A minibinder against a Paracoccaceae NADH ubiquinone oxidoreductase

The starting design is a 64-residue, three-helix minibinder that meets its target mainly through its third helix and the loop leading into it. The target is NADH ubiquinone oxidoreductase from a Paracoccaceae bacterium, or possibly one domain of it. All structures and outcomes here are computed predictions, plausible but untested by experiment.

Target sequence: MIKNITSRLGLIIIMVLFSSSTLNGDELILENFDKGSENRWDFFSDQVMGGISTGKLYFQKEDELNFINLVGDVSTENQGGFIQARSKLTETIKKDIEGIVINAKGNNTTYYIHLRTTGTLLPWQYYQAEFSVTSNWQEIKIPLISFKRSGNFLRKKVKPASITSIGLVAYGRNHKANLSVASIRFY

Starting binder: MSDEGLSEEEREQIMEMFEELKKNPDSEKSKRFKALLEKYEGTPYPSIEKGQKMFVEELAEILK

In silico complex, binder last:
């Protein structure tokens, strides 16, 4: 349940889901939440820094869609204010891409995608883009150019081949999180 | 987007540990530094100030 062996060894394996490469024209499937996805995603919260936000990941199926569900209560108490689901890529993205497409729904509020790269060496370094969900499944395109760096020492633009992890993040205010994502693809 | 809230001394300590990690990746200091990086990975704003403070305090313990 705790990812004990990978974290203790410090081994970094970046995996691109080759079995889910381009099924619809120029898109690459990063994640479709099929078998094994619960081993590719970890929950992370502000509790590591003394925050009190709570949450959990559920791996579910609805009709023909497999999806991850990030549920929780985000609290800014104790200078916290986040929960997230995070997946490390084990292989380099070798194809030129322009952005990310997610199929998502939730509780009608704003969430964030975090990208970390070979250049985001410090824990607070990342690239961030926001997106909003409704109660219905929607495909949401998020261009790479729309990602903003967390600090000025990072490259302004995300290079696809440099991406090492993706995060689904709820943060920034007191709120309930309820985000479902059925696919993450590159286009 | 805020700049880093780190002092020059804290930045030097961070760079020292990245050099240690590069030079001696299997040393005890390097193992502890990798674990520290993973512990705080993905701390977004506005939580960053407290996360940075806790990170640099733990880093100072590694360097003692």
């Amino acid at each position: 349940m705790i990812k004990n062996i990978t974290s203790r060894l410090g081994l970094i394996i970046i995996m691109v889901l080759f079995s889910s490469s381009t099924l619809n024209g120029d898109e690459l499937i990063l994640e479709n939440f099929d078998k094994g996805s619960e081993n590719r995603w970890d929950f992370f919260s502000d509790q590591v820094m003394g925050g009190i936000s709570t949450g959990k990941l559920y791996f579910q199926k609805e009709d023909e869609l497999n999806f991850i569900n990030l549920v929780g209560d985000v609290s800014t108490e104790n200078q916290g204010g986040f929960i997230q689901a995070r997946s490390k890529l084990t292989e380099t993205i070798k194809k030129d891409i322009e952005g990310i497409v997610i199929n998502a729904k939730g509780n009608n509020t704003t969430y964030y995608i975090h990208l970390r790269t070979t250049g985001t060496l410090l824990p607070w370094q990342y690239y961030q883009a926001e997106f909003s969900v409704t109660s219905n499944w929607q495909e949401i395109k998020i261009p790479l150019i729309s990602f903003k760096r967390s600090g000025n020492f990072l490259r302004k633009k995300v290079k696809p081949a440099s991406i090492t992890s993706i995060g689904l993040v709820a943060y920034g205010r007191n709120h309930k999180a309820n985000l479902s994502v059925a696919s993450i693809r590159f286009y | 987007m805020s700049d880093e809230g780190l002092s020059e001394e804290e930045r030097e300590q961070i760079m020292e540990m990245f050099e240690e990690l590069k030079k001696n990746p299997d040393s005890e200091k390097s193992k502890r530094f990798k674990a520290l990086l993973e512990k705080y990975e993905g701390t977004p704003y506005p939580s960053i100030e407290k996360g940075q403070k806790m990170f640099v305090e733990e880093l100072a313990e590694i360097l003692k």

The target offers a hydrophobic loop, Leu121 to Trp124, around which the binder gathers Leu6, Ile14, Phe18, Leu37, Tyr40, Ile48, Gln52 and Phe55. The binder's backbone at Glu41, Gly42 and Tyr45 hydrogen-bonds to target Arg86, Gln84, Pro123 and Tyr126, while binder Pro44 lies against a cluster of aromatic side chains. Target Met49 is surrounded by the binder's Thr43, Ser47, Lys50 and Met54.

The first candidate is L37Q+Q52F. Leu37, in the binder's second helix, rests on target Pro123, and Gln52, in the third, rests on target Trp124. Computed binding goes down sharply, and the binder can no longer be placed with confidence. A polar amide may be a poor substitute for leucine against the proline ring, but the bulkier phenylalanine could equally be responsible.

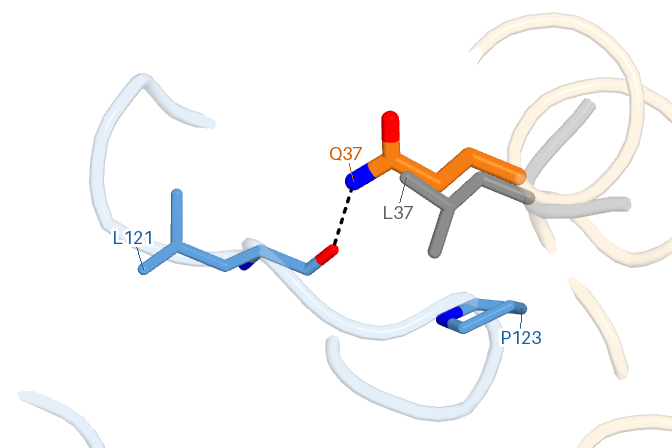
L37Q near target Leu121 and Pro123, with the old side chain in gray, the new one in orange and target residues in blue. Dashes in these pictures mark polar contacts in a single prediction; the text counts only contacts that most of the models share.

L6F+E38F alters binder Leu6, a loop residue touching target Trp124, and Glu38, which grazes target Arg86 and Lys88 from the second helix. The pair scores below the starting design. Phe6 keeps the tryptophan contact, and Phe38 lies against both basic residues, with a backbone hydrogen bond to Arg86. However, binder Ile14 loses target Leu122 and binder Glu41 stops packing against Arg86, so the new rings may gain their contacts at the expense of existing ones.

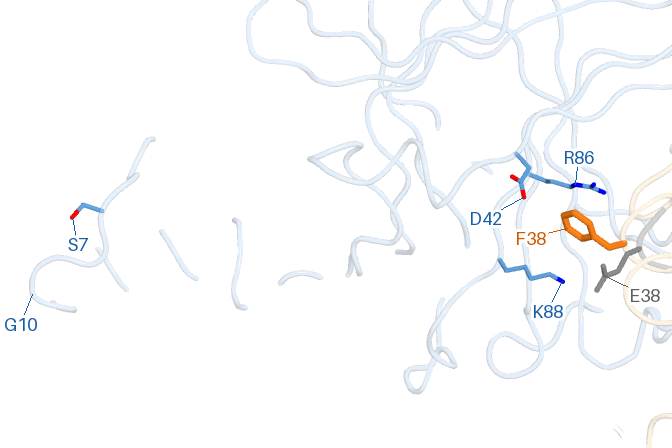
E38F with target Asp42, Arg86 and Lys88 among the surrounding residues.

I48V removes one carbon from Ile48, which sits in the binder's third helix against target Trp124. Predicted binding is essentially unchanged, and the starting design stays. Valine still reaches the indole ring, which suggests that the extra carbon contributes little.

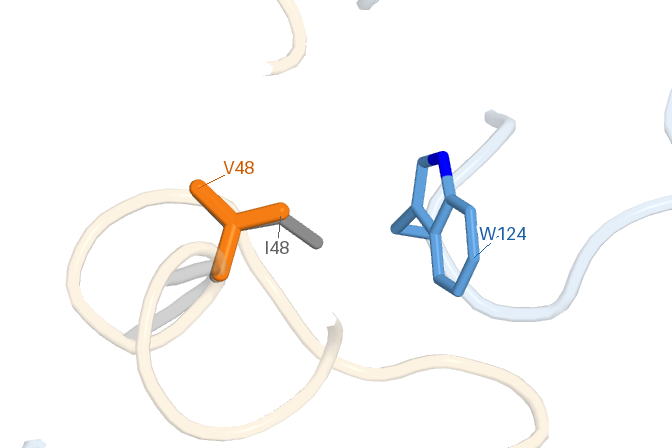
I48V beside target Trp124.

I48L+Q52I changes two third-helix residues that both touch target Trp124. This candidate comes out about level with the start in the prediction and is not kept. Both new side chains hold the tryptophan, and binder Glu4 gains a hydrogen bond to it, while binder Ser47 loses target Phe82. This face of the helix seems to accept several medium-sized side chains without rewarding added hydrophobicity.

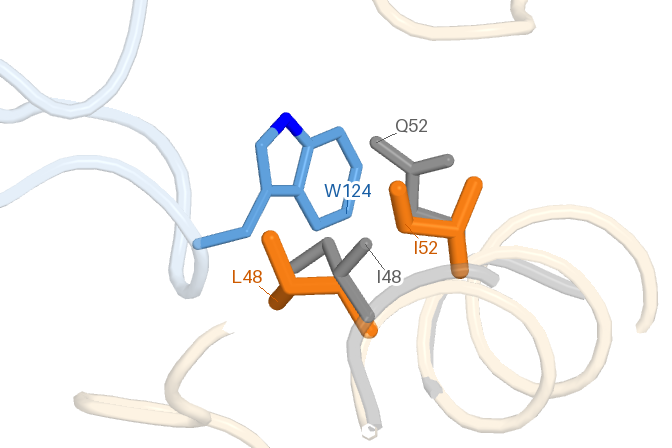
I48L and Q52I beside target Trp124.

Y40F takes the hydroxyl off Tyr40, which leans on target Pro123 from the end of the binder's second helix. Computed binding holds steady, so tyrosine remains. Phe40 touches target Met49 as well as Pro123, and binder Met1 and Glu4 pick up target Phe153 and Trp124, respectively, to no net benefit. The hydroxyl appears dispensable.

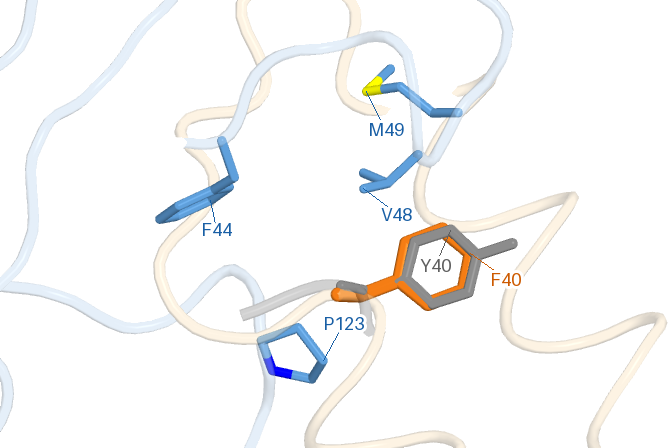
Y40F among target Phe44, Val48, Met49 and Pro123.

Y40L exchanges the same ring over target Pro123 for a branched aliphatic side chain. The replacement is predicted to impair binding. Leucine still touches the proline, so a missing contact does not explain the result. Given that phenylalanine is tolerated, a flat aromatic face probably fits against the proline ring better.

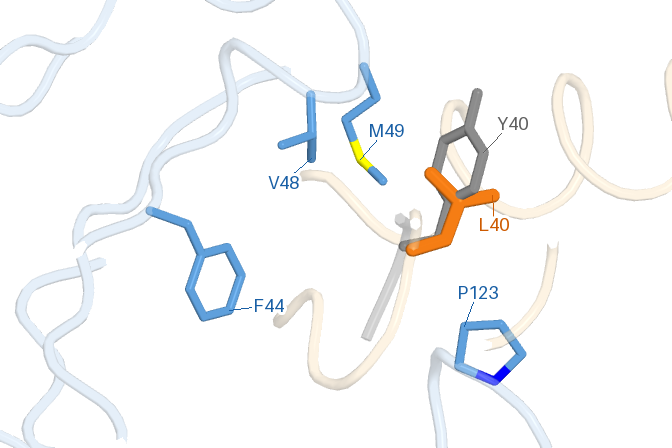
Y40L with target Phe44, Val48, Met49 and Pro123.

Y45K acts at the start of the binder's third helix, where Tyr45 hydrogen-bonds through its backbone to target Tyr126. It comes out ahead in the prediction and becomes the best design so far. Lysine keeps that bond, while binder Glu41 and Pro44 lose their packing against target Arg86 and His114, respectively. These contacts do not account for the gain; perhaps lysine simply suits a position where the side chain need not engage the target.

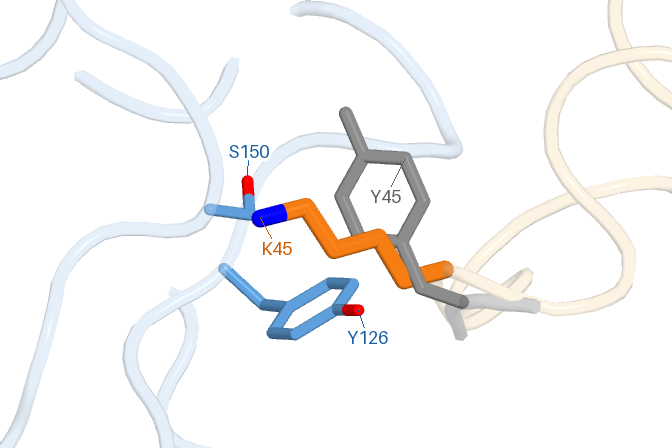
Y45K near target Tyr126 and Ser150.

With Lys45 carried forward, the next candidate is L6R+K39F. Binder Leu6 lies against target Trp124, and Lys39, in the second helix, only brushes target Phe44 and Val48. The result is far inferior by the score, with no reliable placement of the binder. Putting a charge in place of a hydrophobic neighbor of the tryptophan could be costly, though its effect cannot be separated from that of the new ring.

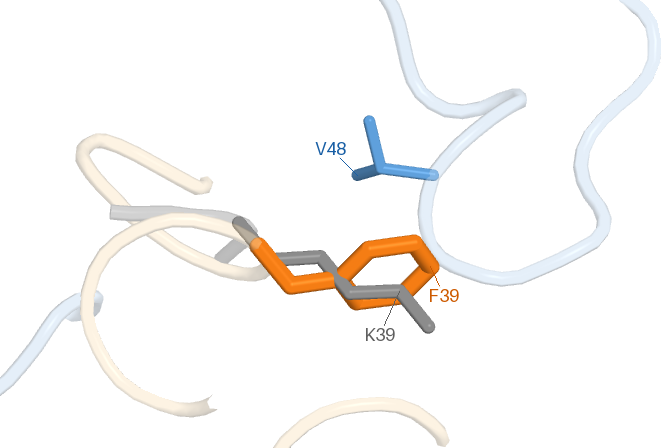
K39F beside target Val48.

Y40W+Q52A enlarges binder Tyr40, which now touches both Met49 and Pro123 of the target, and shortens binder Gln52 beside target Trp124. Computed binding goes down a long way. Trp40 adds target Val48 and Ala52 still reaches Trp124, but binder Thr43 and Ser47 lose target Met49 and Phe82, respectively. The larger ring may nudge the neighboring loop out of place, or alanine may cover too little of the target's tryptophan.

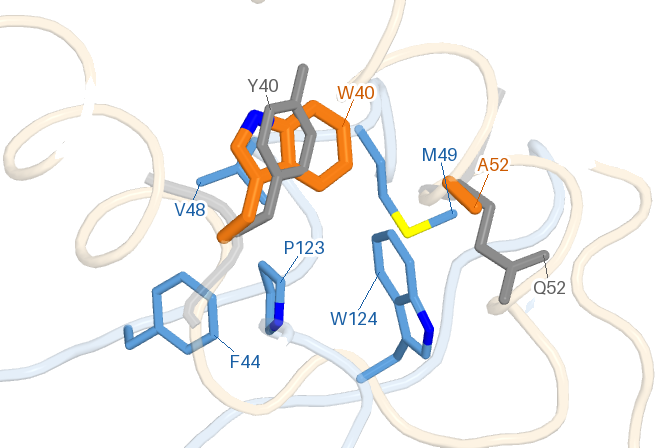
Y40W and Q52A with target Phe44, Val48, Met49, Pro123 and Trp124.

Y40F+E41N pairs removal of the hydroxyl near target Met49 and Pro123 with a change in the binder's loop. There Glu41 forms a salt bridge with target Arg116 and a backbone hydrogen bond with target Arg86. The candidate comes out behind in the prediction. Phe40 keeps both partners, and Asn41 contacts both arginines, but a neutral hydrogen bond replaces the salt bridge. Since Y40F alone makes little difference in the starting design, the lost charge is the likelier cause.

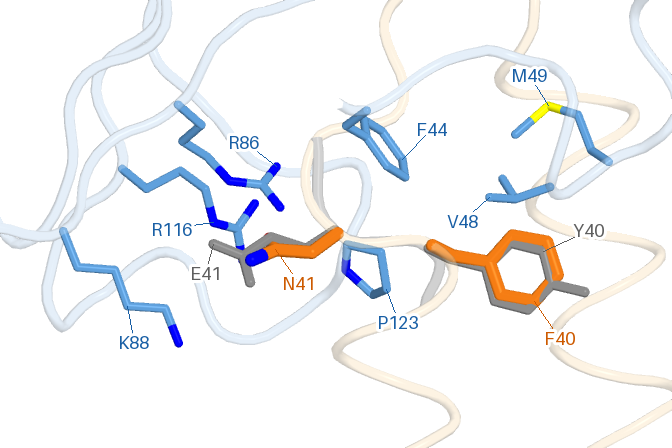
E41N and Y40F with nearby target residues including Met49, Arg86, Arg116 and Pro123.

Y40I puts isoleucine where the binder's tyrosine meets target Met49 and Pro123. It scores far below the best design so far, and no dependable bound arrangement emerges. Like leucine, isoleucine lacks the flat face, and its branch close to the backbone may fit this helix end poorly. Taken together, the variants at position 40 point to a six-membered aromatic ring.

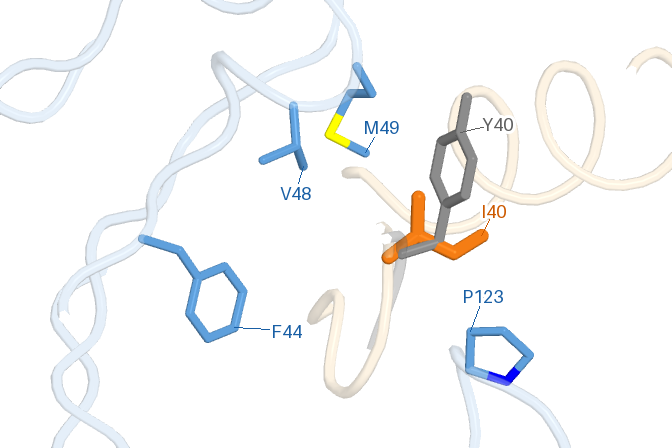
Y40I among target Phe44, Val48, Met49 and Pro123.

P44V+G51A changes the binder's loop residue Pro44, currently against target Phe82 and Tyr171, and third-helix Gly51, which just skims target Met49. Computed binding goes up substantially, and both replacements are kept. Val44 reaches target His114 and Val169 as well as the two original partners, whereas Ala51 makes only glancing contacts. Binder Asp3 and Thr43 also engage target Trp124, and binder Pro46 meets target Gly81, although binder Tyr40 loses Met49. Valine plausibly fills the aromatic pocket better, and alanine may steady the helix, but neither is tested alone.

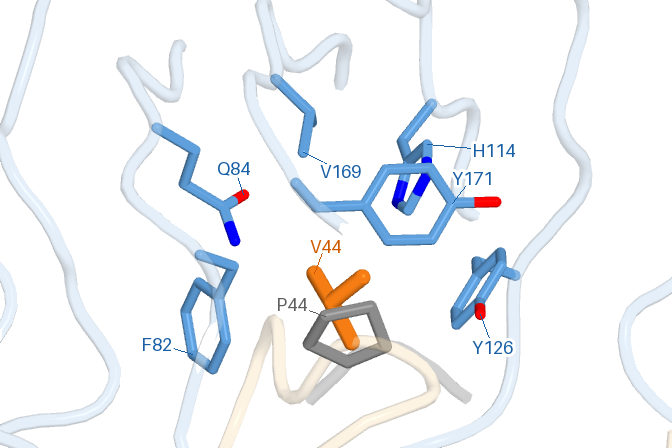
P44V among target Phe82, Gln84, His114, Tyr126, Val169 and Tyr171.

E4P+M15A involves Glu4 in the binder's opening loop and Met15 in its first helix, neither of which has a consistent contact with the target. The pair is predicted to improve binding and joins the best design so far. Neither new residue holds a contact either, so the interface gives no explanation. Proline might restrain the flexible N-terminus, or alanine might favor the binder's own fold.

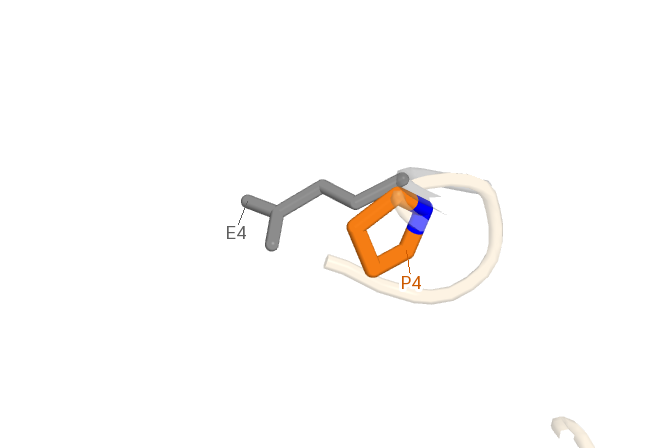
E4P on the binder, with no target residue close enough to be drawn.

I14V+E41S shortens first-helix Ile14, which touches target Leu122, and loop residue Glu41, which lies along target Arg116 and bonds through its backbone to target Arg86. This candidate falls far behind in the prediction. Val14 scarcely reaches the leucine, while Ser41 keeps the backbone bond and hydrogen-bonds to Arg116. A new salt bridge from binder Glu38 to target Lys88 does not compensate. Thinner hydrophobic packing and the removal of an acid near the arginines may both contribute.

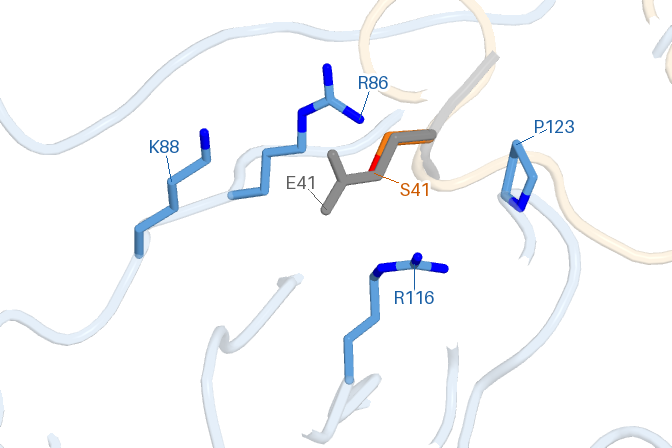
E41S with target Arg86, Lys88, Arg116 and Pro123.

In K39R+G42F, the binder gives up Lys39, now resting on target Val48, and Gly42, whose backbone hydrogen-bonds to target Gln84 and Pro123. The change is predicted to impair binding severely. Arg39 retains the valine contact, and Phe42 keeps both bonds while adding target Phe44, Arg86, Lys88 and Arg116. Binder Glu41, however, loses its backbone bond to Arg86 and gains a salt bridge to Lys88. The more drastic glycine replacement is the natural suspect, since a large side chain can strain a tight loop even as it adds contacts.

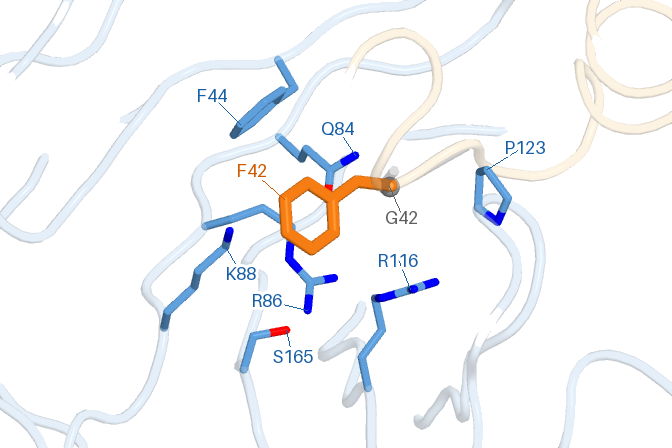
G42F among target residues including Phe44, Gln84, Arg86, Lys88, Arg116 and Pro123.

K39S+M54A trims binder Lys39, on target Val48, and third-helix Met54, on target Met49. Computed binding goes down steeply. Ser39 hardly meets the valine, and Ala54 has no stable partner. Despite a few new contacts elsewhere, hydrogen bonds from binder Asp3, Glu41 and Gly42 to target Trp124, Arg86 and Pro123, respectively, disappear. One or both long side chains may brace the binder so that its loop stays aligned.

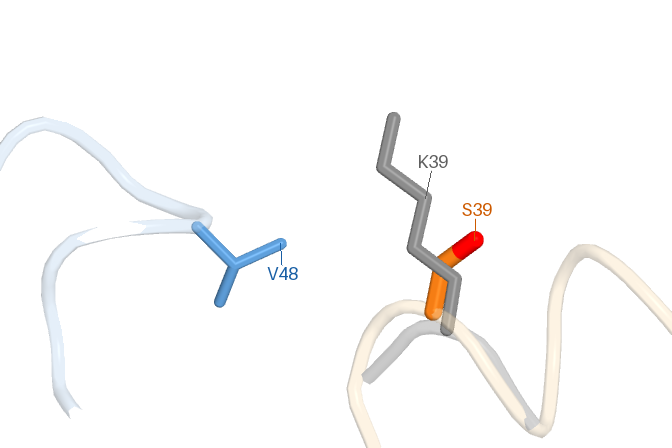
K39S beside target Val48.

The best design overall carries E4P+M15A+P44V+Y45K+G51A. Its predicted binding is far better than that of the start, and its interface is modelled with confidence.

Final binder: MSDPGLSEEEREQIAEMFEELKKNPDSEKSKRFKALLEKYEGTVKPSIEKAQKMFVEELAEILK

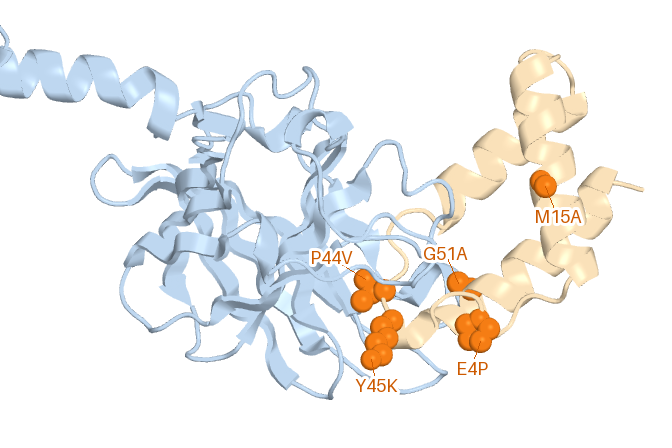
The whole final complex, with the target in pale blue, the binder in pale orange and side chains that differ from the start as orange spheres.

The predictions favor a binder whose backbone at positions 41 to 45 hydrogen-bonds to target Arg86, Gln84, Pro123 and Tyr126. That stretch does best with glutamate at 41 beside target Arg116, glycine at 42, lysine rather than tyrosine at 45, and valine at 44, tested together with alanine at 51. The valine occupies the pocket of target Phe82, His114, Val169 and Tyr171.

Around this core, they favor hydrophobic cover for target Leu121 to Trp124 from binder Ile14, Phe18, Leu37 and Phe55, with tyrosine or phenylalanine at 40 and a medium aliphatic residue at 48. Long side chains at binder positions 39, 50 and 54 cover target Val48 and Met49. Away from the interface, binder Pro4 and Ala15 help as a pair. The predictions argue against leucine or isoleucine at 40 and, less certainly because the replacements come in pairs, against bulk at 42, a neutral residue at 41, and shorter or more polar side chains at 6, 14, 37 and 54. Extra contacts seem to count for little when they disturb the central loop.